Side-chain replacements in a minibinder directed at RaiA

The target was the ribosome-associated translation inhibitor RaiA from the Bacteroidota/Chlorobiota group. Its site comprised the N-terminal strand, the following loop, and nearby helix and sheet surfaces.

Target sequence: MKTQIVFRHLKPNAELHDAAIMEADNLEKFYDGITSKTIEFTNETDTEKVVKFTVQVQGTTLVASDSSENFQKSLAEASDKMIRQIKKWKTKNNKNS

Starting 64-residue minibinder: DDGIFIFIHMSNKEKKSAAEVLEEAKERLREWAREKGISEDELIIKRAAVFFEGDNAIVYIELA

Structure prediction before any mutation:
């Protein structure tokens, strides 16, 4: 299992990096078969801070993103969206074991 | 400030060498680039480092 943290158009930030790792680890609570996770921080403008989650589940790619004036807010919102997508995917594709 | 900085966290329970870990991380980078529509010719690695922490490896890549 691999986790990738990307910073586009901003220098790496330890607080954001650690928060992204925590959110990525949290996703495993909802499905333990995640094979790959990418969290991308993009500094578009002073007021548009974008966070995008790209998650691989059994060959399927789930994508969620959010933007706001604050990376931490965008991270939390994008994470919530990804959690919802994982839950929806599990219901449709979950093994009923 | 205007660059792209990437941290790739991987399990290294198999105790792969730094070179093997770096090549695996480069493959993850290429996959990310393809998703973004960035050609491999545009992926110029300015700086890279490999860090080992217990059963994990972290690869840092800075693109030019």
């Amino acid at each position: 299992m691999k986790t990738q943290i990307v910073f586009r158009h901003l220098k790496p930030n330890a607080e954001l990096h650690d928060a992204a790792i925590m959110e990525a680890d949290n996703l495993e609570k909802f499905y333990d078969g995640i094979t790959s996770k990418t969290i991308e921080f993009t500094n578009e403008t002073d007021t548009e801070k974008v966070v995008k989650f790209t998650v691989q589940v059994q060959g399927t790619t789930l994508v969620a993103s959010d933007s706001s004036e604050n990376f931490q807010k965008s991270l939390a919102e994008a994470s919530d969206k990804m959690i919802r997508q994982i839950k929806k995917w599990k219901t449709k594709n979950n093994k009923n074991s | 400030d205007d660059g792209i900085f990437i941290f790739i966290h991987m399990s290294n329970k198999e105790k792969k060498s730094a070179a093997e870990v770096l090549e695996e991380a480069k493959e993850r980078l290429r996959e990310w680039a393809r998703e973004k529509g960035i050609s491999e010719d545009e992926l110029i690695i300015k700086r890279a480092a490999v860090f080992f922490e217990g059963d994990n490896a972290i690869v840092y890549i800075e693109l030019a």

All structures were computed, and each change in binding was predicted from the modelled interface rather than measured. The binder's first strand paired with the target's through backbone hydrogen bonds, with its first helix alongside. Each candidate was derived from and compared with the best design so far, termed the parent sequence. Replacements always refer to the binder.

1. In p.Asp2Tyr/p.Ile4Trp, the original Asp2 had made a backbone hydrogen bond to target His9, and Ile4 had rested against target Arg8. After the replacements, predicted affinity was about the same, and the parent was kept. Tyr2 contacted target His9 and Trp4 covered target Val6, Arg8 and Glu40. Binder Glu24 lost its salt bridge to target Lys2, possibly offsetting the added packing.

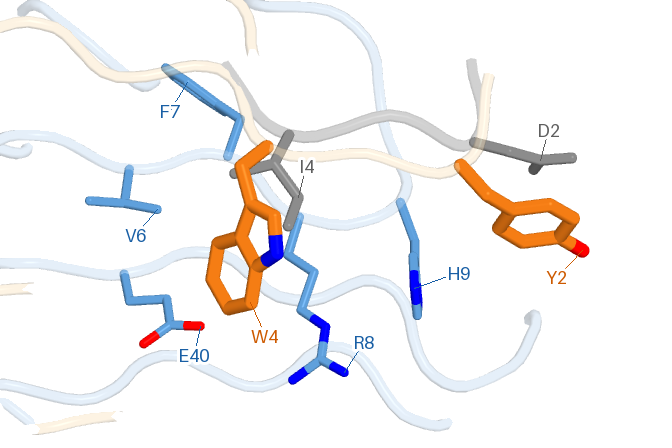
Replacements p.Asp2Tyr/p.Ile4Trp, with old side chains gray, new ones orange, and target residues including Val6, Arg8, His9 and Glu40 blue. These views use one predicted model apiece and draw its polar contacts as dashes; the description keeps to bonds found in a majority of the models.

2. Candidate p.Glu24Gln/p.Trp32Phe altered that salt-bridging glutamate and a tryptophan that touched target Val6 and hydrogen-bonded to target Glu40. The mutant was expected to bind less avidly than the parent. Gln24 had no persistent contact, and Phe32 retained only the valine. Either lost polar interaction could have mattered, since glutamine lacks the charge and phenylalanine the indole NH.

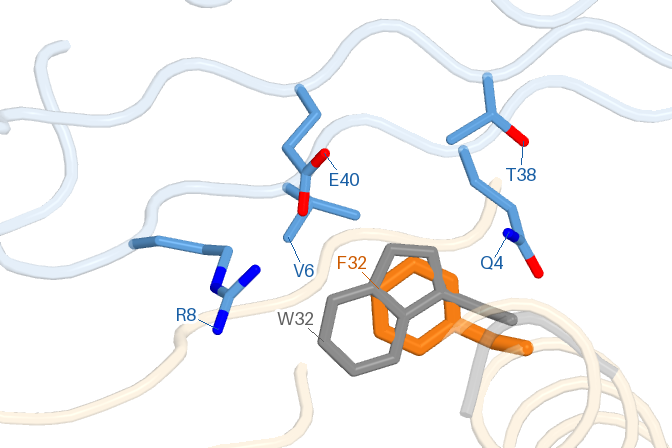
Replacement p.Trp32Phe near target Val6, Arg8 and Glu40.

3. Before p.Ile4Asp/p.Phe5Tyr, Ile4 lay against target Arg8, and Phe5 against target Phe7, Leu10, Lys11 and Pro12. The pair yielded a binder predicted to grip more firmly, which became the parent sequence. Asp4 formed a salt bridge with target Arg8 and a hydrogen bond to the target His9 backbone, while Tyr5 kept the loop contacts. Charge complementarity was a plausible cause, although neither replacement was tested alone.

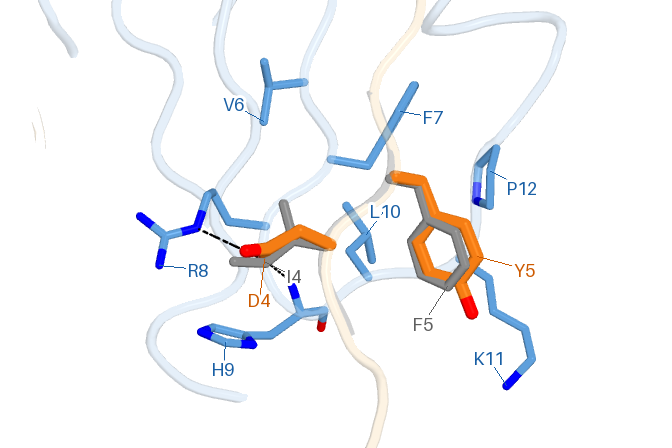
Replacements p.Ile4Asp/p.Phe5Tyr beside target Arg8, His9, Leu10, Lys11 and Pro12.

4. Candidate p.Tyr5Val/p.Phe7Leu exchanged the tyrosine on that loop and a phenylalanine contacting target Phe7, Pro12 and His17. The predicted outcome was a large loss of affinity. Backbone pairing survived, but Val5 packed only against target Pro12, which Leu7 no longer reached. The smaller aliphatic side chains probably covered this surface poorly.

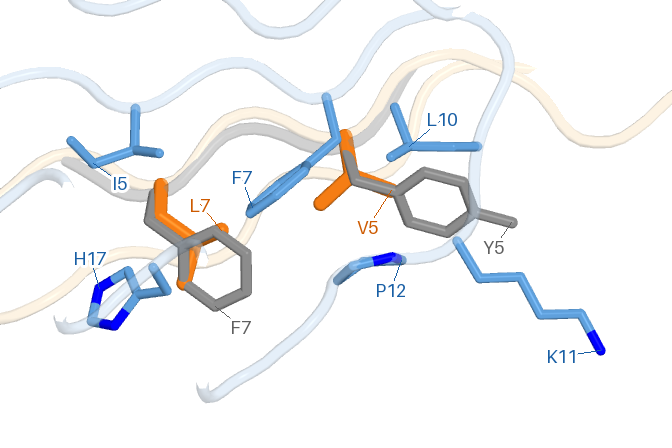
Replacements p.Tyr5Val/p.Phe7Leu with target Phe7, Pro12 and His17.

5. Replacement p.His9Asn concerned a histidine that paired with the target Thr3 backbone, touched target Thr3 and Ile21, and hydrogen-bonded to target His17. After this change, computed affinity was far lower. Asn9 bonded only to the threonine's backbone, suggesting that asparagine was too short to link the target's strand and helix as the imidazole had.

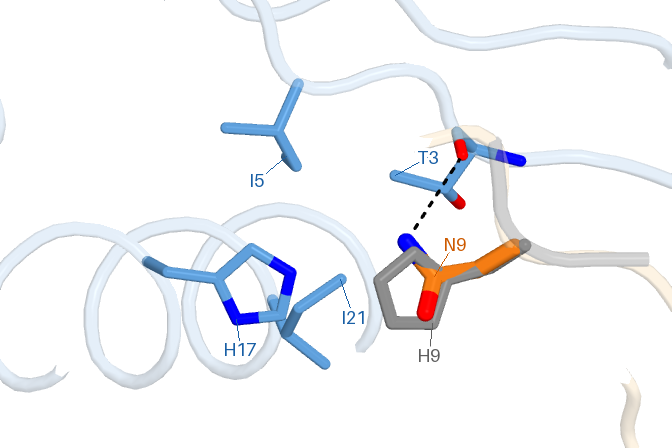
Replacement p.His9Asn among target Thr3, Ile5, His17 and Ile21.

6. In p.Ile6Glu/p.Glu24Asp, Ile6 had lain across target Gln4 and Val6, whereas Glu24 by now only grazed target Lys2. The mutant was expected to bind far less avidly. Glu6 kept both neighbours and hydrogen-bonded to the glutamine, while Asp24 made no lasting contact. Partly burying a carboxylate beside valine may have been costly, but the two effects could not be separated.

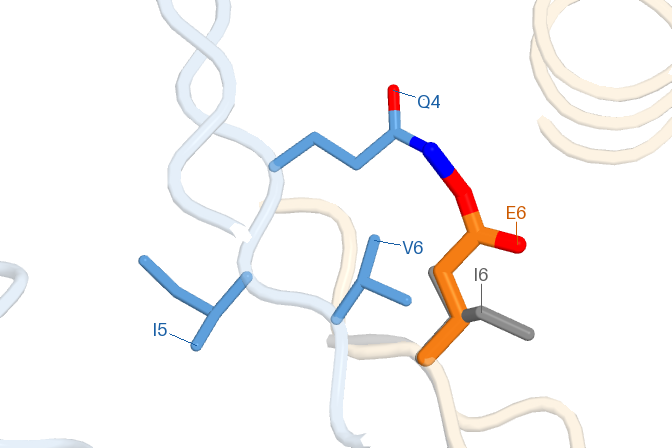
Replacement p.Ile6Glu opposite target Gln4, Ile5 and Val6.

7. Candidate p.Ile6Val/p.Phe7Lys changed the same isoleucine and the ring that met target Phe7, Pro12 and His17. It yielded a binder predicted to grip far less firmly. The complex could not be modelled reliably, leaving the new contacts unknown. Introducing a charge into a largely nonpolar patch was one possible cause.

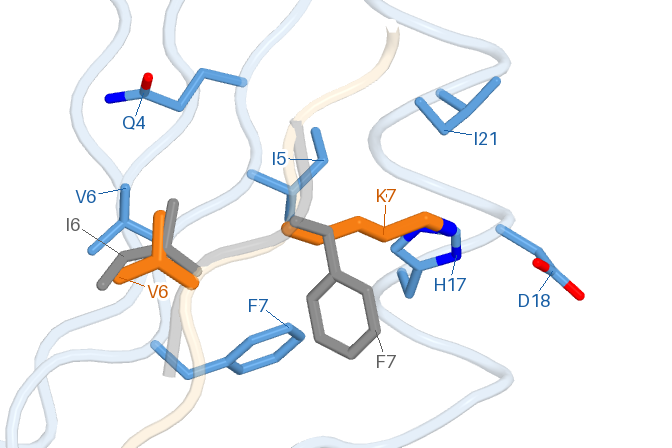
Variant p.Ile6Val/p.Phe7Lys laid onto the parent's pose, near target Gln4, Val6, Phe7 and His17.

8. Candidate p.Phe7Met/p.Lys36Gln replaced that ring and a lysine that formed a salt bridge with target Glu40, close to the positively charged target Arg8 and Lys52. The prediction was a large loss of affinity. Met7 kept its backbone pairing but packed only against target His17, and Gln36 scarcely reached the charged cluster. Reduced aromatic packing, the missing salt bridge or both probably outweighed any relief of repulsion.

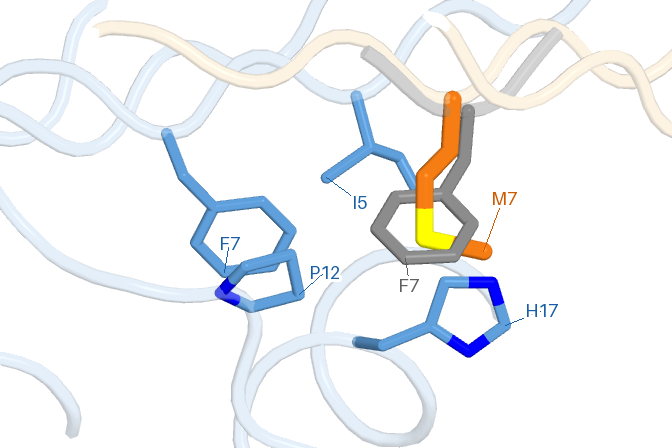
Replacement p.Phe7Met with target Ile5, Phe7, Pro12 and His17.

9. Before p.Tyr5Glu/p.Glu24Asp, Tyr5 covered target Leu10, Lys11 and Pro12, and Glu24 brushed target Lys2. After the replacements, modelled affinity was much lower. Glu5 touched only the proline in that loop, forming no salt bridge with the adjacent lysine, and Asp24 was disengaged. Binder Asp2 also lost contacts. Removal of the ring offered a likely, though unisolated, explanation.

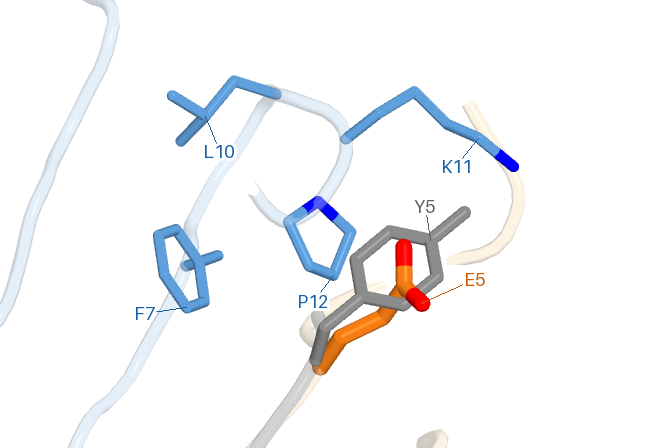
Replacement p.Tyr5Glu beside target Phe7, Leu10, Lys11 and Pro12.

10. In p.Gly3His/p.Leu29Val, Gly3 had paired with the target His9 backbone, and Leu29 had marginal contact with target Gln4. The mutant was expected to bind more avidly and became the parent sequence. Both new residues made the same contacts as their predecessors. Binder Tyr5 gained target Phe7, whereas binder Asp2 lost interactions with the loop. These shifts did not clearly explain the gain.

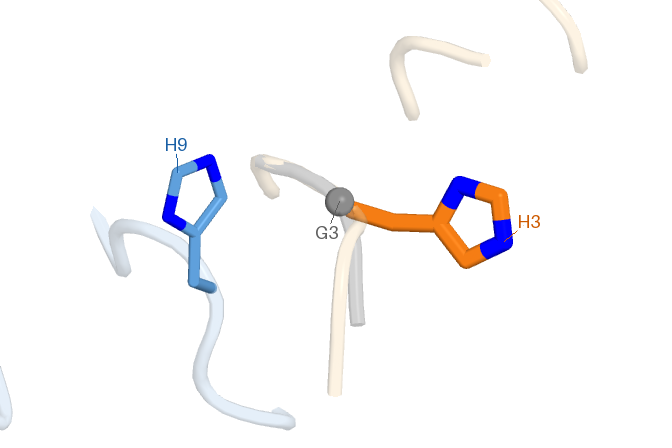
Replacement p.Gly3His next to target His9.

11. Candidate p.Asp2Lys/p.Tyr5Val altered an aspartate that hardly met target His9 and the tyrosine spanning target Phe7, Leu10, Lys11 and Pro12. It yielded a binder predicted to hold the target less firmly. Lys2 leaned on the histidine, but Val5 again packed against the proline alone, consistent with a need for a broad ring at position 5.

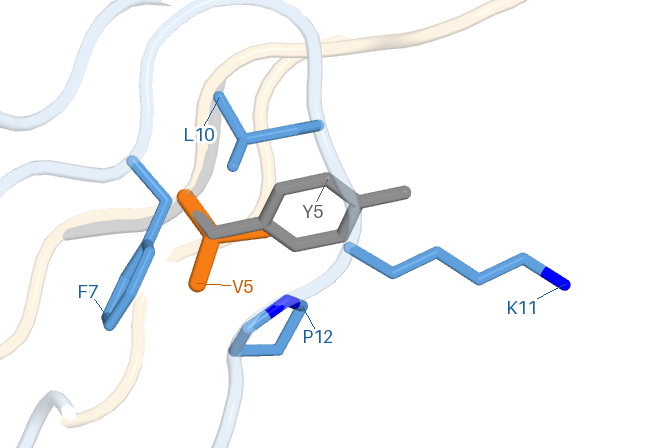
Replacement p.Tyr5Val near target Phe7, Leu10, Lys11 and Pro12.

12. Replacement p.Arg28Ser exchanged a helix arginine lying against the likewise positive target Lys2. The predicted outcome was a gain of affinity, and this candidate became the parent sequence. Ser28 still touched that lysine and hydrogen-bonded to it and to target Gln4. A small, neutral hydroxyl side chain probably helped by removing repulsion while supplying a polar partner.

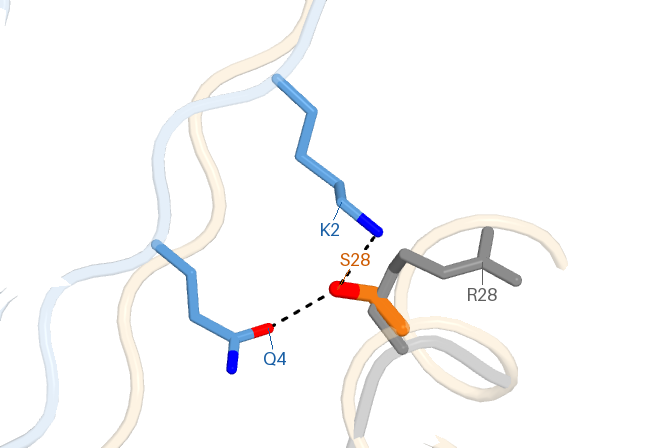
Replacement p.Arg28Ser facing target Lys2 and Gln4.

13. Replacement p.Leu43Ile involved a loop residue without persistent target contact. After the change, predicted affinity was essentially the same, and the parent was retained. Ile43 also stayed clear of the target, which presumably explained the indifference to this conservative exchange.

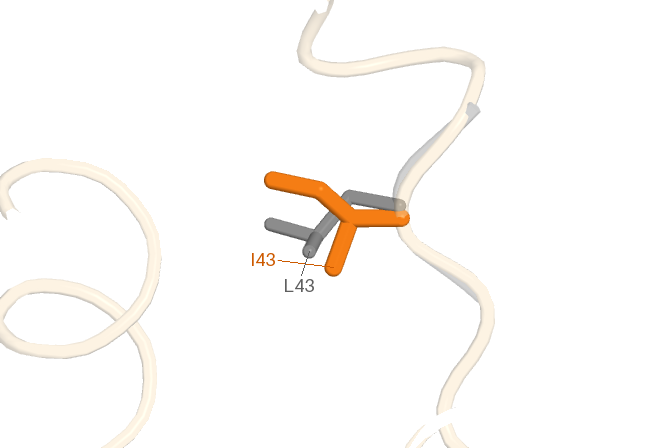
Replacement p.Leu43Ile, with no target residue close enough to draw.

14. In p.Ile6His/p.Tyr60Phe, Ile6 had contacted target Gln4 and Val6, while Tyr60, in the third strand, had no stable target partner. The mutant was expected to bind about as the parent did and was not adopted. His6 touched the valine and hydrogen-bonded to the glutamine, and Phe60 remained uninvolved. Binder Ser28 lost its bond to that glutamine, so one bond may simply have replaced another.

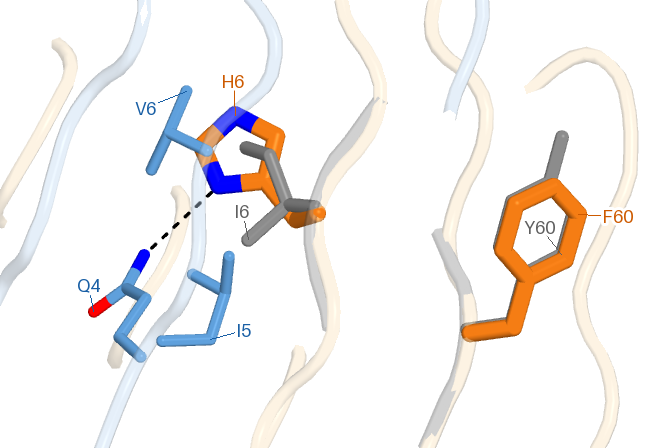
Replacements p.Ile6His/p.Tyr60Phe, shown with target Gln4, Ile5 and Val6.

15. Before p.Ile8Lys/p.His9Tyr, Ile8 rested on target Lys2 and Gln4, and His9 engaged target Thr3, His17 and Ile21. The pair yielded a binder predicted to grip far less firmly. Lys8 hydrogen-bonded to the glutamine but left the lysine, while Tyr9 kept the histidine's partners. Binder Asp1, Asp4 and Ser28 each lost an interaction. Repulsion from target Lys2 or displacement by the larger ring might have been responsible.

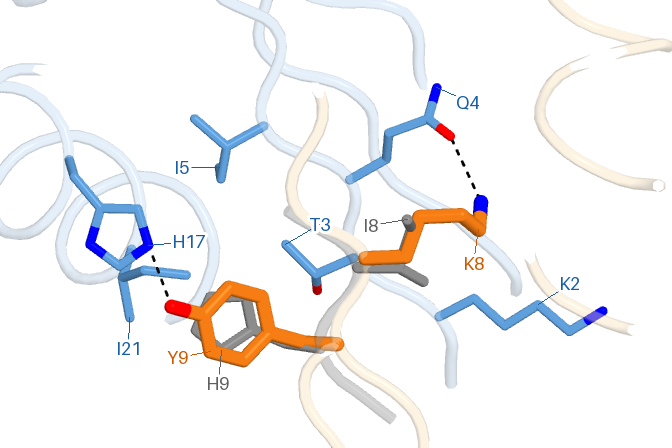
Replacements p.Ile8Lys/p.His9Tyr among target Lys2, Thr3, Gln4, His17 and Ile21.

16. Candidate p.Ile6His/p.Ile58Thr changed the isoleucine over target Gln4 and Val6 and a third-strand residue outside the interface. The prediction was no appreciable change in affinity, so the parent stood. Thr58 made no regular contact, and His6 again took over the bond from binder Ser28 to target Gln4, apparently an even trade.

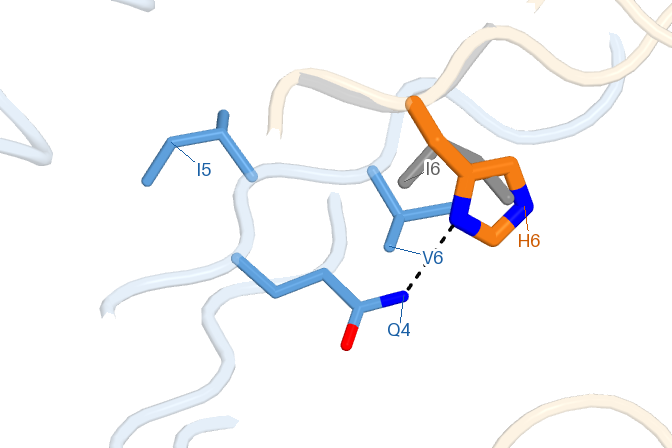
Replacement p.Ile6His opposite target Gln4, Ile5 and Val6.

The best design was candidate 12, carrying p.Gly3His/p.Ile4Asp/p.Phe5Tyr/p.Arg28Ser/p.Leu29Val. Its interface was modelled with confidence, and its predicted binding was far better than that of the starting design.

Final sequence: DDHDYIFIHMSNKEKKSAAEVLEEAKESVREWAREKGISEDELIIKRAAVFFEGDNAIVYIELA

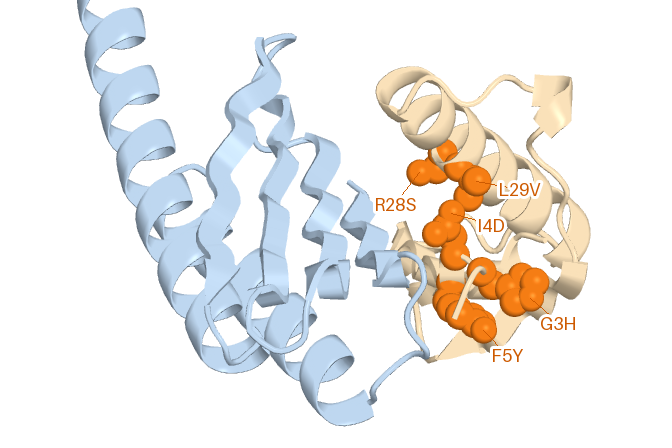
The final complex, with the target pale blue, the binder pale orange and side chains that differ from the start as orange spheres.

Overall, the predictions favored a binder strand paired with the target's first strand, bearing aromatic rings at positions 5 and 7 to cover target Phe7 and the following loop, and histidine at 9 to reach target His17 and Ile21. On the strand's other face, they favored aspartate at 4 opposite target Arg8, isoleucine or histidine at 6, and isoleucine at 8. The preferred helix presented Ser28 to target Lys2 and Gln4, and retained Trp32 and Lys36 near target Glu40. Weaker predicted binding accompanied nonaromatic residues at binder positions 5 or 7, glutamate at 6, lysine at 8, asparagine or tyrosine at 9, and arginine at 28. Of these preferences, only histidine over asparagine at 9 and serine over arginine at 28 rested on single replacements; the rest were inferred from paired changes.